Designing a minibinder against ribosomal protein bS20

An arginine projects from a helix of the target, small ribosomal subunit protein bS20 from Verrucomicrobiota, with lysines and other arginines on the neighbouring turns. Its side chain offers a binder a positive charge, several hydrogen-bond donors and a long surface to rest against. The binder examined here is a helical minibinder of 83 residues. No binding measurements enter this account; every structure and outcome is predicted.

Target sequence: MPNIKSAKRRMRSDEVKQTRNRGIKSSLKTAERRLDDAIKDGNKENTSSALKDVNSSYDRAAKHGVIHASKASRKKSRLAARANAAA

Starting binder sequence: DDELDEGEEFSYAEVVRMFESYAGPEYRQIFLSMARQFGMKPSMRYDLEDLADNADDALAYSKDPDAKLAARLLKAMLAELAQ

Predicted complex (target, then binder):
Amino acid sequence: MPNIKSAKRRMRSDEVKQTRNRGIKSSLKTAERRLDDAIKDGNKENTSSALKDVNSSYDRAAKHGVIHASKASRKKSRLAARANAAA
Amino acid sequence: DDELDEGEEFSYAEVVRMFESYAGPEYRQIFLSMARQFGMKPSMRYDLEDLADNADDALAYSKDPDAKLAARLLKAMLAELAQ
Repeated sequence: MPNIKSAKRRMRSDEVKQTRNRGIKSSLKTAERRLDDAIKDGNKENTSSALKDVNSSYDRAAKHGVIHASKASRKKSRLAARANAAA
Repeated sequence: DDELDEGEEFSYAEVVRMFESYAGPEYRQIFLSMARQFGMKPSMRYDLEDLADNADDALAYSKDPDAKLAARLLKAMLAELAQ
């Protein structure tokens, strides 16, 4: 029989996961925006840095189950190619 | 989870066949060129969002008119599938 203390721990864990997932999604949006801005500016150093950040953000999203690892791999492959094509 | 993509996925080979069926076999090579340029790989699977995103990137960033033509045809195919 679950007790109140056990139920409270489960409720807190769920809330923490939702907050972390929202932060991960926000980081993805920010990283992709920075990549787009760097590409449009023609700044090679900022593009390379932004691509590293976007790759890290997708890896983190996949680690926490926000996106399937296979979908993250497809996104990373496309965004790297985008940066290369715009060069 | 609510961010996991569970839409229907197609293999790379299936996407090529769908494109050829839609656009004609003479357009296969320009599709393959666009696909390679924009990070599509034979070992991966693709949903319709992935395909639309690759087409949009080719239209926005490619300097190759063949890749842009393939992207326009791909978007037309996707629009027809949505009907």

That arginine is the target's Arg74. In the starting complex it forms salt bridges with binder Glu9, Asp47 and Asp50, lies against binder Met44 and Tyr46, and hydrogen-bonds to the binder's backbone at Arg45. Nearby, target Lys71 pairs with binder Asp5, Asp47, Glu49 and Asp50. Farther along, binder Asp53 bridges target Lys75 and Arg78, and binder Asp57 bridges target Arg78 and Arg82. The binder's Leu4, Phe38 and Tyr61 add packing at the edges. All mutations are made in the binder, and each trial builds on the current lead, the best design so far, which is initially the starting design.

Trial 1 puts asparagine in place of Asp1, valine in place of Glu3 and glutamine in place of Asp50. The variant is far inferior by the score, and no reliable complex is predicted. The first two positions have little contact with the target, whereas Asp50, in the fourth helix, pairs with target Lys71 and Arg74. Glutamine can hydrogen-bond but has no charge, so the loss of those salt bridges is a plausible cause.

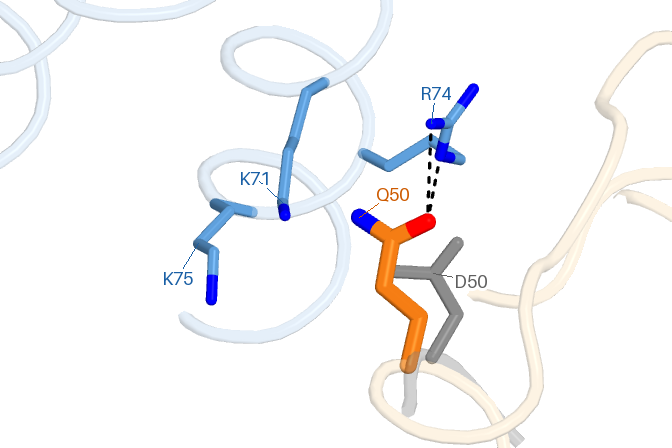
Glutamine in place of binder Asp50, near target Lys71, Arg74 and Lys75, with the old side chain gray, the new one orange and target residues blue. Dashes in these pictures mark polar contacts in a single prediction; the text follows the consensus of the predictions, so the two can differ.

Trial 2 combines tyrosine in place of Glu3, tryptophan in place of Arg45, aspartate in place of Asn54 and threonine in place of Asp57. Together they are predicted to be strongly deleterious, leaving the binder's placement uncertain. Threonine cannot reproduce the salt bridges from Asp57 to target Arg78 and Arg82. A new acid at position 54, which lies against target Arg78 in the current lead, evidently does not rescue the set.

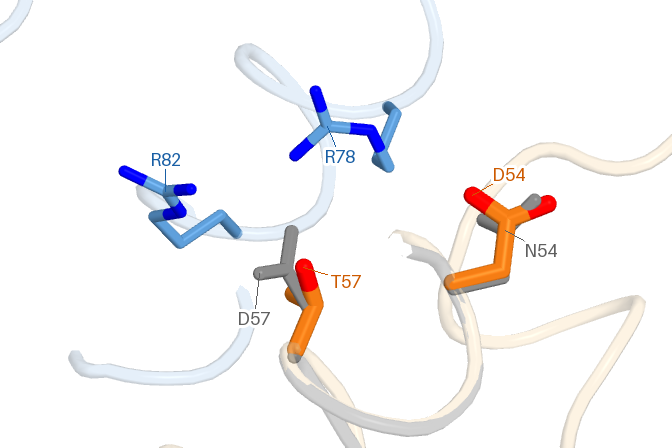
Threonine in place of Asp57 and aspartate in place of Asn54, overlaid on the earlier pose beside target Arg78 and Arg82.

In trial 3, aspartate in place of Glu3 and leucine in place of Met44 give a design that is inferior by the score. Position 3 still only grazes the target. Loop residue Met44 rests against target Ser73 and Arg74, while leucine keeps only the arginine, and binder Asp5 stops packing against target Lys71. Branched leucine may fit this spot less well than flexible methionine.

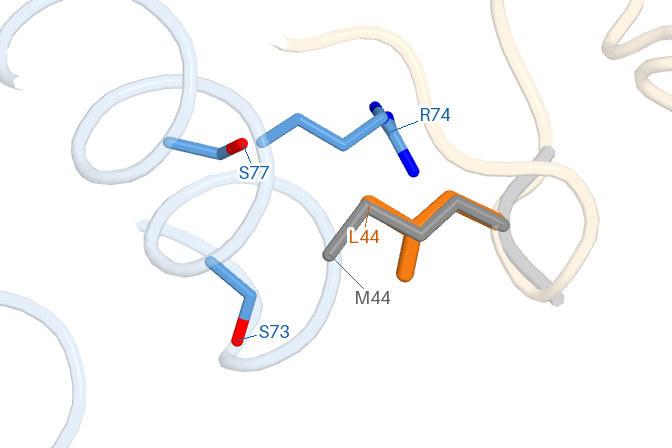
Leucine in place of Met44, with target Ser73, Arg74 and Ser77.

Trial 4 introduces arginine in place of Asp5 and tyrosine in place of Phe38, a pair predicted to be deleterious. Asp5, in the first helix, has a salt bridge to target Lys71, but arginine finds no steady partner, as might be expected between like charges. Tyrosine preserves the contact with target Ala85. The binder also shifts, and its Tyr61 loses touch with target Ala86.

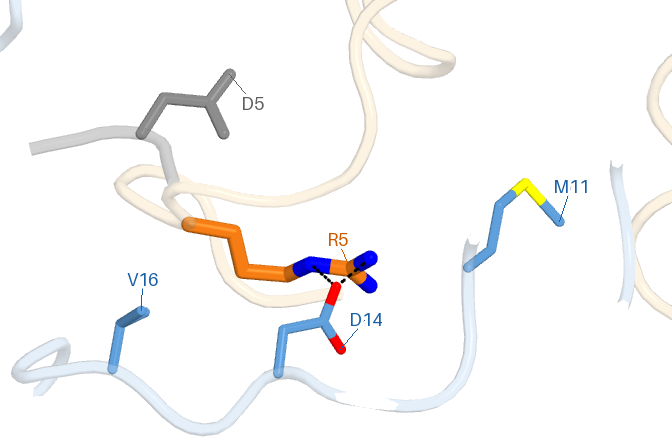
Arginine in place of Asp5, with the old binder overlaid on the new pose and target Met11, Asp14 and Val16 drawn.

Trial 5 tests proline in place of Asp2 and leucine in place of Phe38. By the score the result is far inferior, with no dependable binding arrangement. Asp2 only brushes target Lys25, while Phe38, in the third helix, covers target Ala85. Leucine may be a poor substitute for that ring, although proline could also disturb the start of the chain.

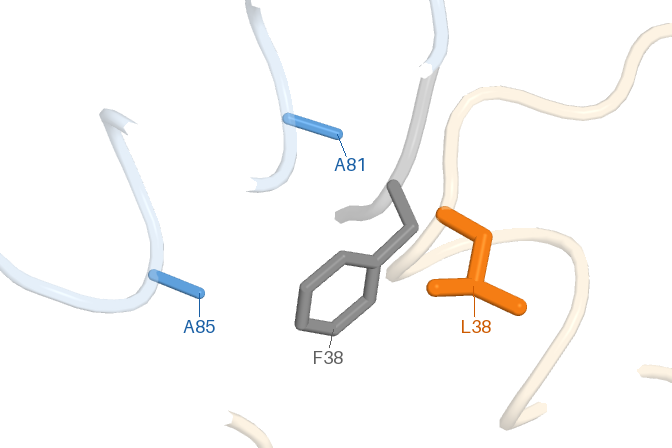
Leucine in place of Phe38, with target Ala81 and Ala85.

Trial 6 brings leucine in place of Gln37, tryptophan in place of Glu49 and glutamate in place of Asp50. The combination is predicted to be strongly deleterious. The binder adopts a different pose, with the tryptophan against target Lys25, Leu28 and Lys29 and position 37 still marginal. Positions 49 and 50 both lose their salt bridges, and the new packing appears to be poor compensation.

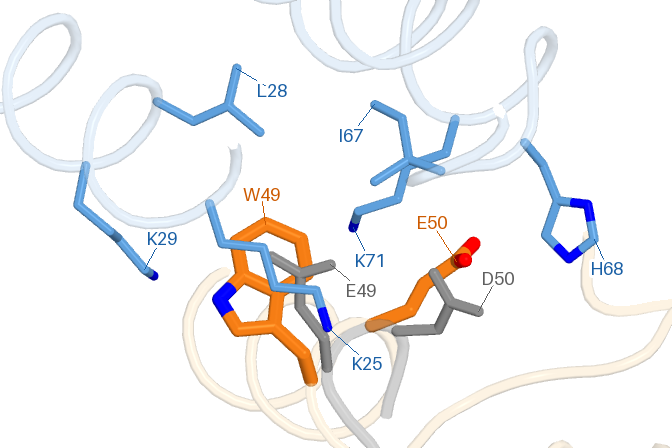
Glutamate in place of Asp50 and tryptophan in place of Glu49, with the old binder overlaid on the new pose near target Lys25, Leu28, Lys29 and Lys71.

Trial 7 has methionine in place of Leu4, glutamate in place of Asp5, isoleucine in place of Phe38 and tryptophan in place of Glu49. It is far inferior by the score and cannot be placed on the target with confidence. The mutations alter two acidic partners of target Lys71, along with side chains that cover target Ile67, His68 and Ala85. Any of these could contribute.

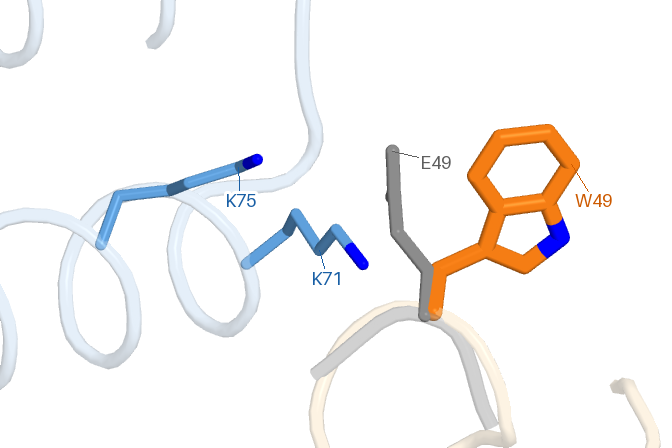
Tryptophan in place of Glu49, overlaid on the earlier pose beside target Lys71 and Lys75.

In trial 8, aspartate in place of Tyr46 and glutamate in place of Asp47 are predicted to be strongly deleterious. No trustworthy complex emerges. In the current lead, Tyr46 lies against target Arg74, and Asp47 bridges that arginine and target Lys71. The variant loop is more negative, yet it lacks the ring and holds a carboxylate farther out, which suggests that shape matters here as well as charge.

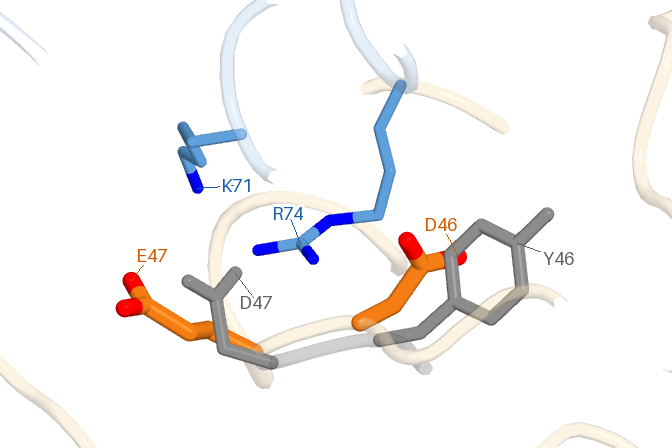
Glutamate in place of Asp47 and aspartate in place of Tyr46, overlaid on the earlier pose beside target Lys71 and Arg74.

Trial 9 uses leucine in place of Glu3, alanine in place of Glu49 and glutamate in place of Asp57. The design is far inferior by the score, and its pose is unresolved. Alanine cannot form the salt bridge from position 49 to target Lys71. Glutamate keeps the charge at position 57, but its extra methylene may spoil the fit against target Arg78 and Arg82.

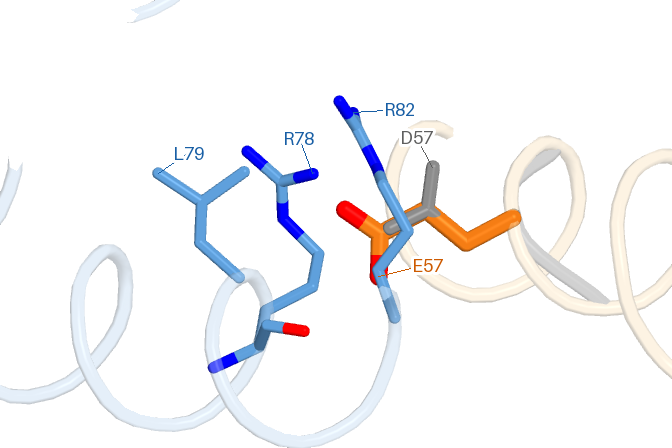
Glutamate in place of Asp57, overlaid on the earlier pose beside target Arg78, Leu79 and Arg82.

Trial 10 sets phenylalanine in place of Met44, serine in place of Asp47, threonine in place of Asp50 and lysine in place of Asp53. The predicted effect is strongly deleterious, with no convincing complex. The three aspartates between them pair with target Lys71, Arg74, Lys75 and Arg78. Neutralizing two and reversing the third probably removes much of the attraction to this helix.

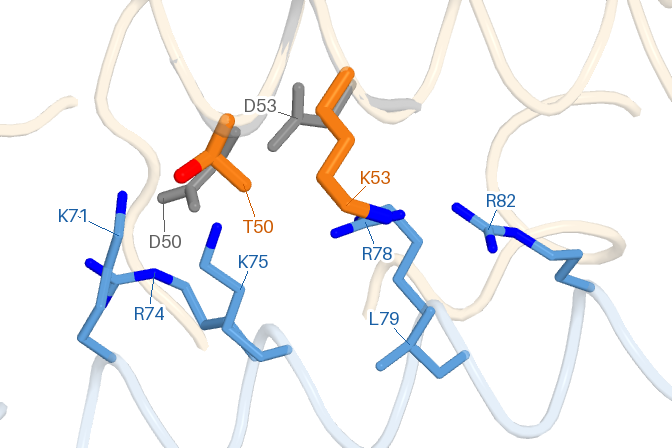
Threonine in place of Asp50 and lysine in place of Asp53, overlaid on the earlier pose beside target Lys71, Arg74, Lys75 and Arg78.

With tyrosine in place of Phe38, serine in place of Asp47 and isoleucine in place of Asn54, trial 11 is far inferior by the score. Where this variant would sit is unclear. Serine is uncharged and cannot replace the salt bridges to target Lys71 and Arg74. That is a likely cost, though the other mutations also change side chains facing target Ala85 and Arg78.

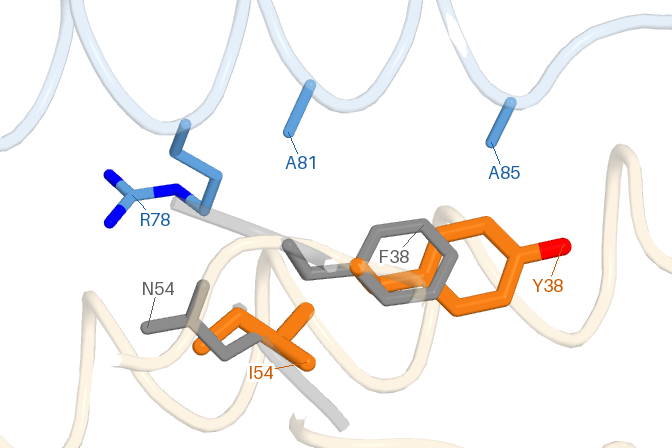
Tyrosine in place of Phe38 and isoleucine in place of Asn54, with target Arg78, Ala81 and Ala85.

Trial 12 pairs glutamine in place of Lys41 with glutamate in place of Asp50, and is predicted to be deleterious. Position 41 skims target Ser77 both before and after. The glutamate retains a salt bridge to target Arg74 but merely leans on target Lys71, and binder Met44 loses target Ser73. The shorter aspartate seems better sized to engage both charges at once.

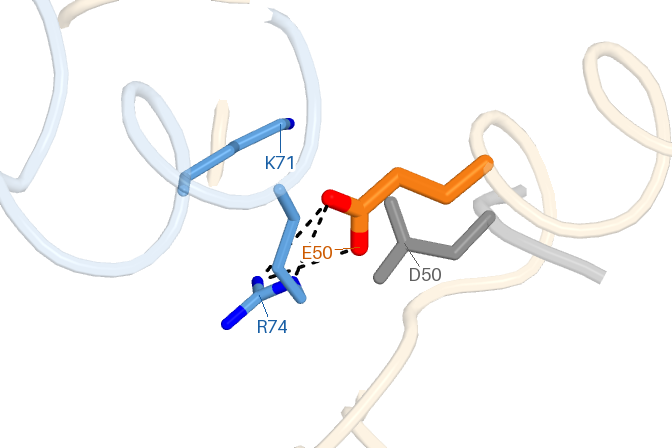
Glutamate in place of Asp50, with target Lys71 and Arg74.

Trial 13 pairs lysine in place of Ile30 with glutamate in place of Asp53. The variant is superior by the score and becomes the current lead, carrying both mutations forward. Position 30 has no lasting target contact in either form. Glu53 keeps the salt bridges to target Lys75 and Arg78 and still lies along the arginine. Its longer reach may ease those pairings, but the contacts do not reveal which mutation helps.

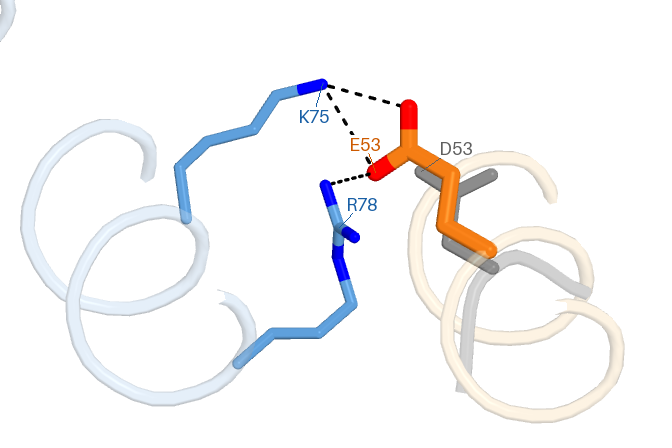
Glutamate in place of Asp53, with target Lys75 and Arg78.

Trial 14 puts aspartate in place of Ser21 and phenylalanine in place of Asn54. Against the new current lead, it is inferior by the score. Position 21, in the second helix, makes no steady contact, and phenylalanine rests on target Arg78 as asparagine does. The contacts leave the decline unexplained.

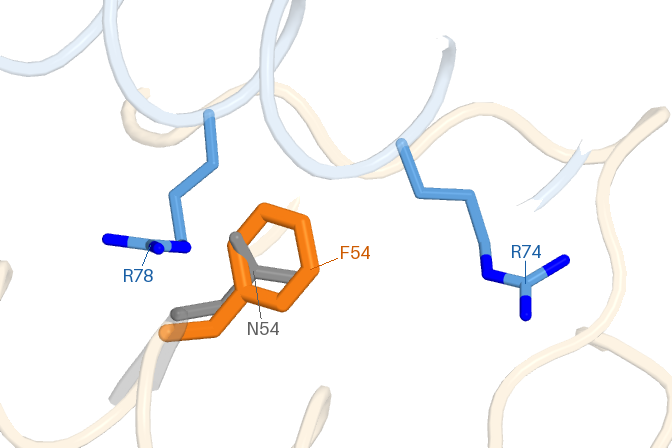
Phenylalanine in place of Asn54, with target Arg74 and Arg78.

In trial 15, serine in place of Arg45 and arginine in place of Leu73 are predicted to be about neutral, and the current lead stands. The hydrogen bond from position 45 to target Arg74 survives, presumably because it uses the backbone. Binder position 73 stays outside the interface. Binder Met44 loses its packing against target Ser73 and Arg74, so those contacts may be dispensable in this setting.

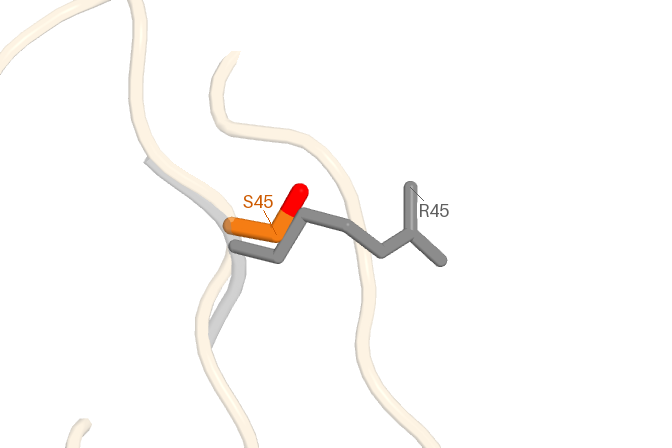
Serine in place of Arg45, with no target residue close enough to draw.

Trial 16 combines aspartate in place of Gly7, glutamate in place of Gln37, phenylalanine in place of Asn54 and arginine in place of Glu80. The set is predicted to be beneficial, and all four enter the current lead. Positions 7 and 80 lack steady target contacts, and position 37 remains at the fringe near target Ala81 and Ala85. Phe54 lies against target Arg78, a reasonable partner for an aromatic ring. However, the same mutation belongs to an inferior design in trial 14, so the accompanying mutations probably make the difference.

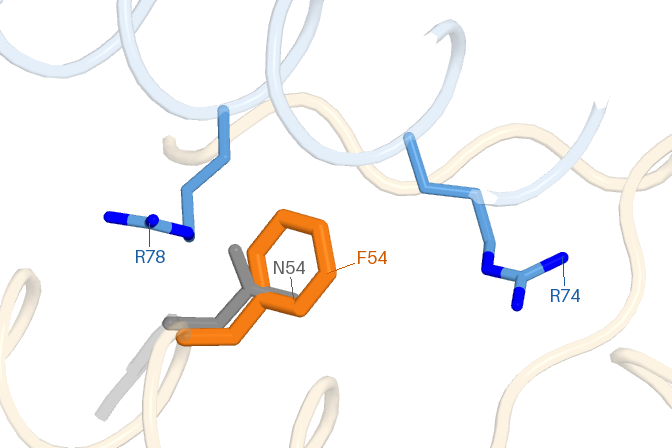
Phenylalanine in place of Asn54, shown beside target Arg74 and Arg78.

Trial 17 introduces leucine in place of Phe10, lysine in place of Ala60 and alanine in place of Leu78. By the score this design is superior, and it takes over as the current lead. These binder positions lie in a loop, the fourth helix and the fifth helix, respectively, and none holds a target contact before or after. An effect on the binder's own fold is possible, but the contacts offer no explanation.

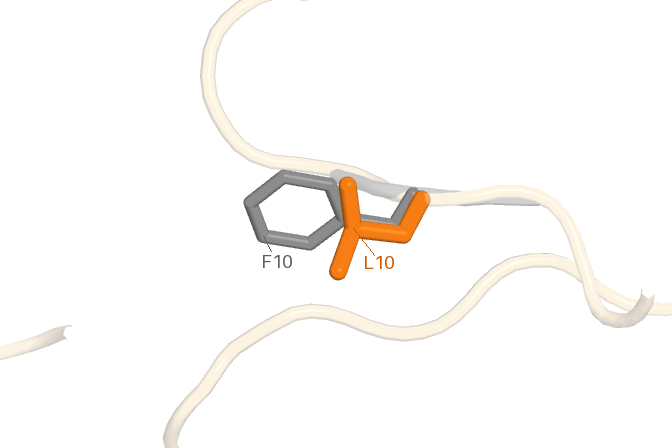
Leucine in place of Phe10, with no target residue near enough to show.

Trial 18 tests asparagine in place of Asp5, asparagine in place of Asp47 and glycine in place of Lys63. It is predicted to be strongly deleterious. Asp5 no longer has a steady contact in the current lead, and Lys63 only brushes target Ala87. Asn47, although close to aspartate in shape, loses the salt bridges to target Lys71 and Arg74, and binder Glu49 loses one to target Lys75. This points to the charge at position 47, without isolating it.

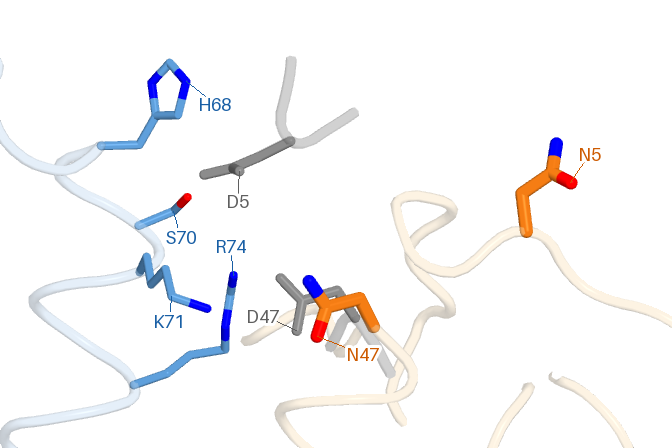
Asparagine in place of both Asp47 and Asp5, with target His68, Ser70, Lys71 and Arg74.

Trial 19 has aspartate in place of Arg45, arginine in place of Asp50 and glutamate in place of Tyr61. The variant is far inferior by the score and yields no reliable pose. Arginine at position 50 would face target Lys71 and Arg74, probably turning attraction into repulsion. Glutamate at position 61 also removes the ring that lies against target Arg82 and Ala86.

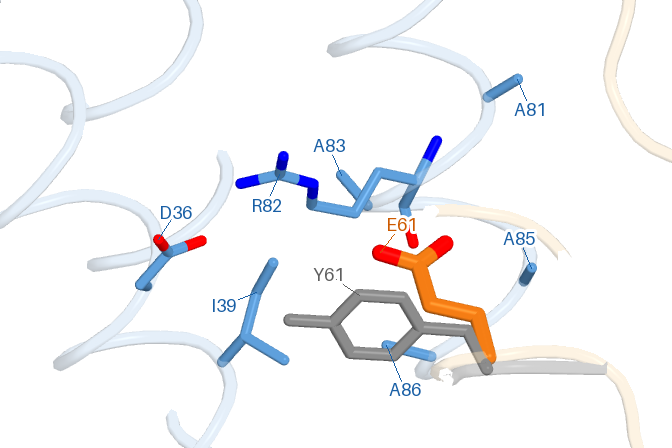
Glutamate in place of Tyr61, overlaid on the earlier pose near target Asp36, Ile39, Arg82 and Ala86.

The best design overall is that of trial 17, which is far superior to the start by the score and has a confidently predicted interface. It carries Asp7, Leu10, Lys30, Glu37, Glu53, Phe54, Lys60, Ala78 and Arg80, accumulated in trials 13, 16 and 17.

Final binder sequence: DDELDEDEELSYAEVVRMFESYAGPEYRQKFLSMAREFGMKPSMRYDLEDLAEFADDALKYSKDPDAKLAARLLKAMAARLAQ

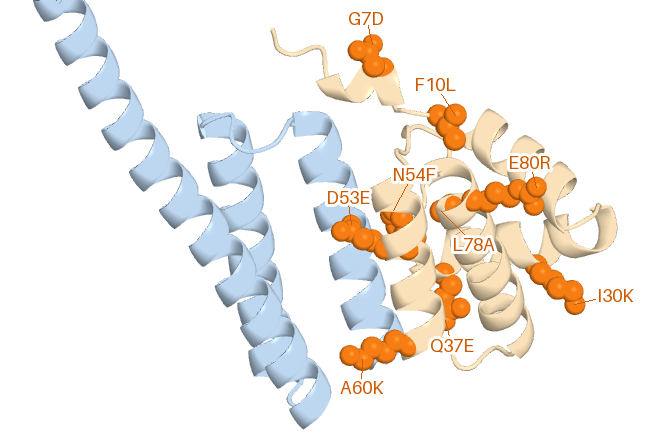
The whole final complex, with the target pale blue, the binder pale orange and the side chains that differ from the start as orange spheres.

The predictions favor a binder that lays a row of acids along the target's Lys71, Arg74, Lys75, Arg78 and Arg82. On the binder, that means aspartate at positions 47, 50 and 57 and glutamate at 49 and 53, although aspartate at 53 makes the same contacts. Around these acids, the favored design packs Tyr46 and Met44 against target Arg74, Phe38 against target Ala85, and Tyr61 against target Arg82 and Ala86. Either asparagine or phenylalanine at binder position 54 can lie against target Arg78. Binder Glu9 adds a salt bridge to target Arg74, and the binder's backbone at positions 39 and 45 hydrogen-bonds to target Ser77 and Arg74, with serine tolerated at 45.

The predictions disfavor neutralizing or reversing the central acids, lengthening the aspartates at 47, 50 and 57, and removing the rings at 38, 46 and 61. Because every trial changes several residues, these preferences are inferences from combinations. The superior designs all preserve the acidic row and those rings, and most of their mutations lie outside the interface.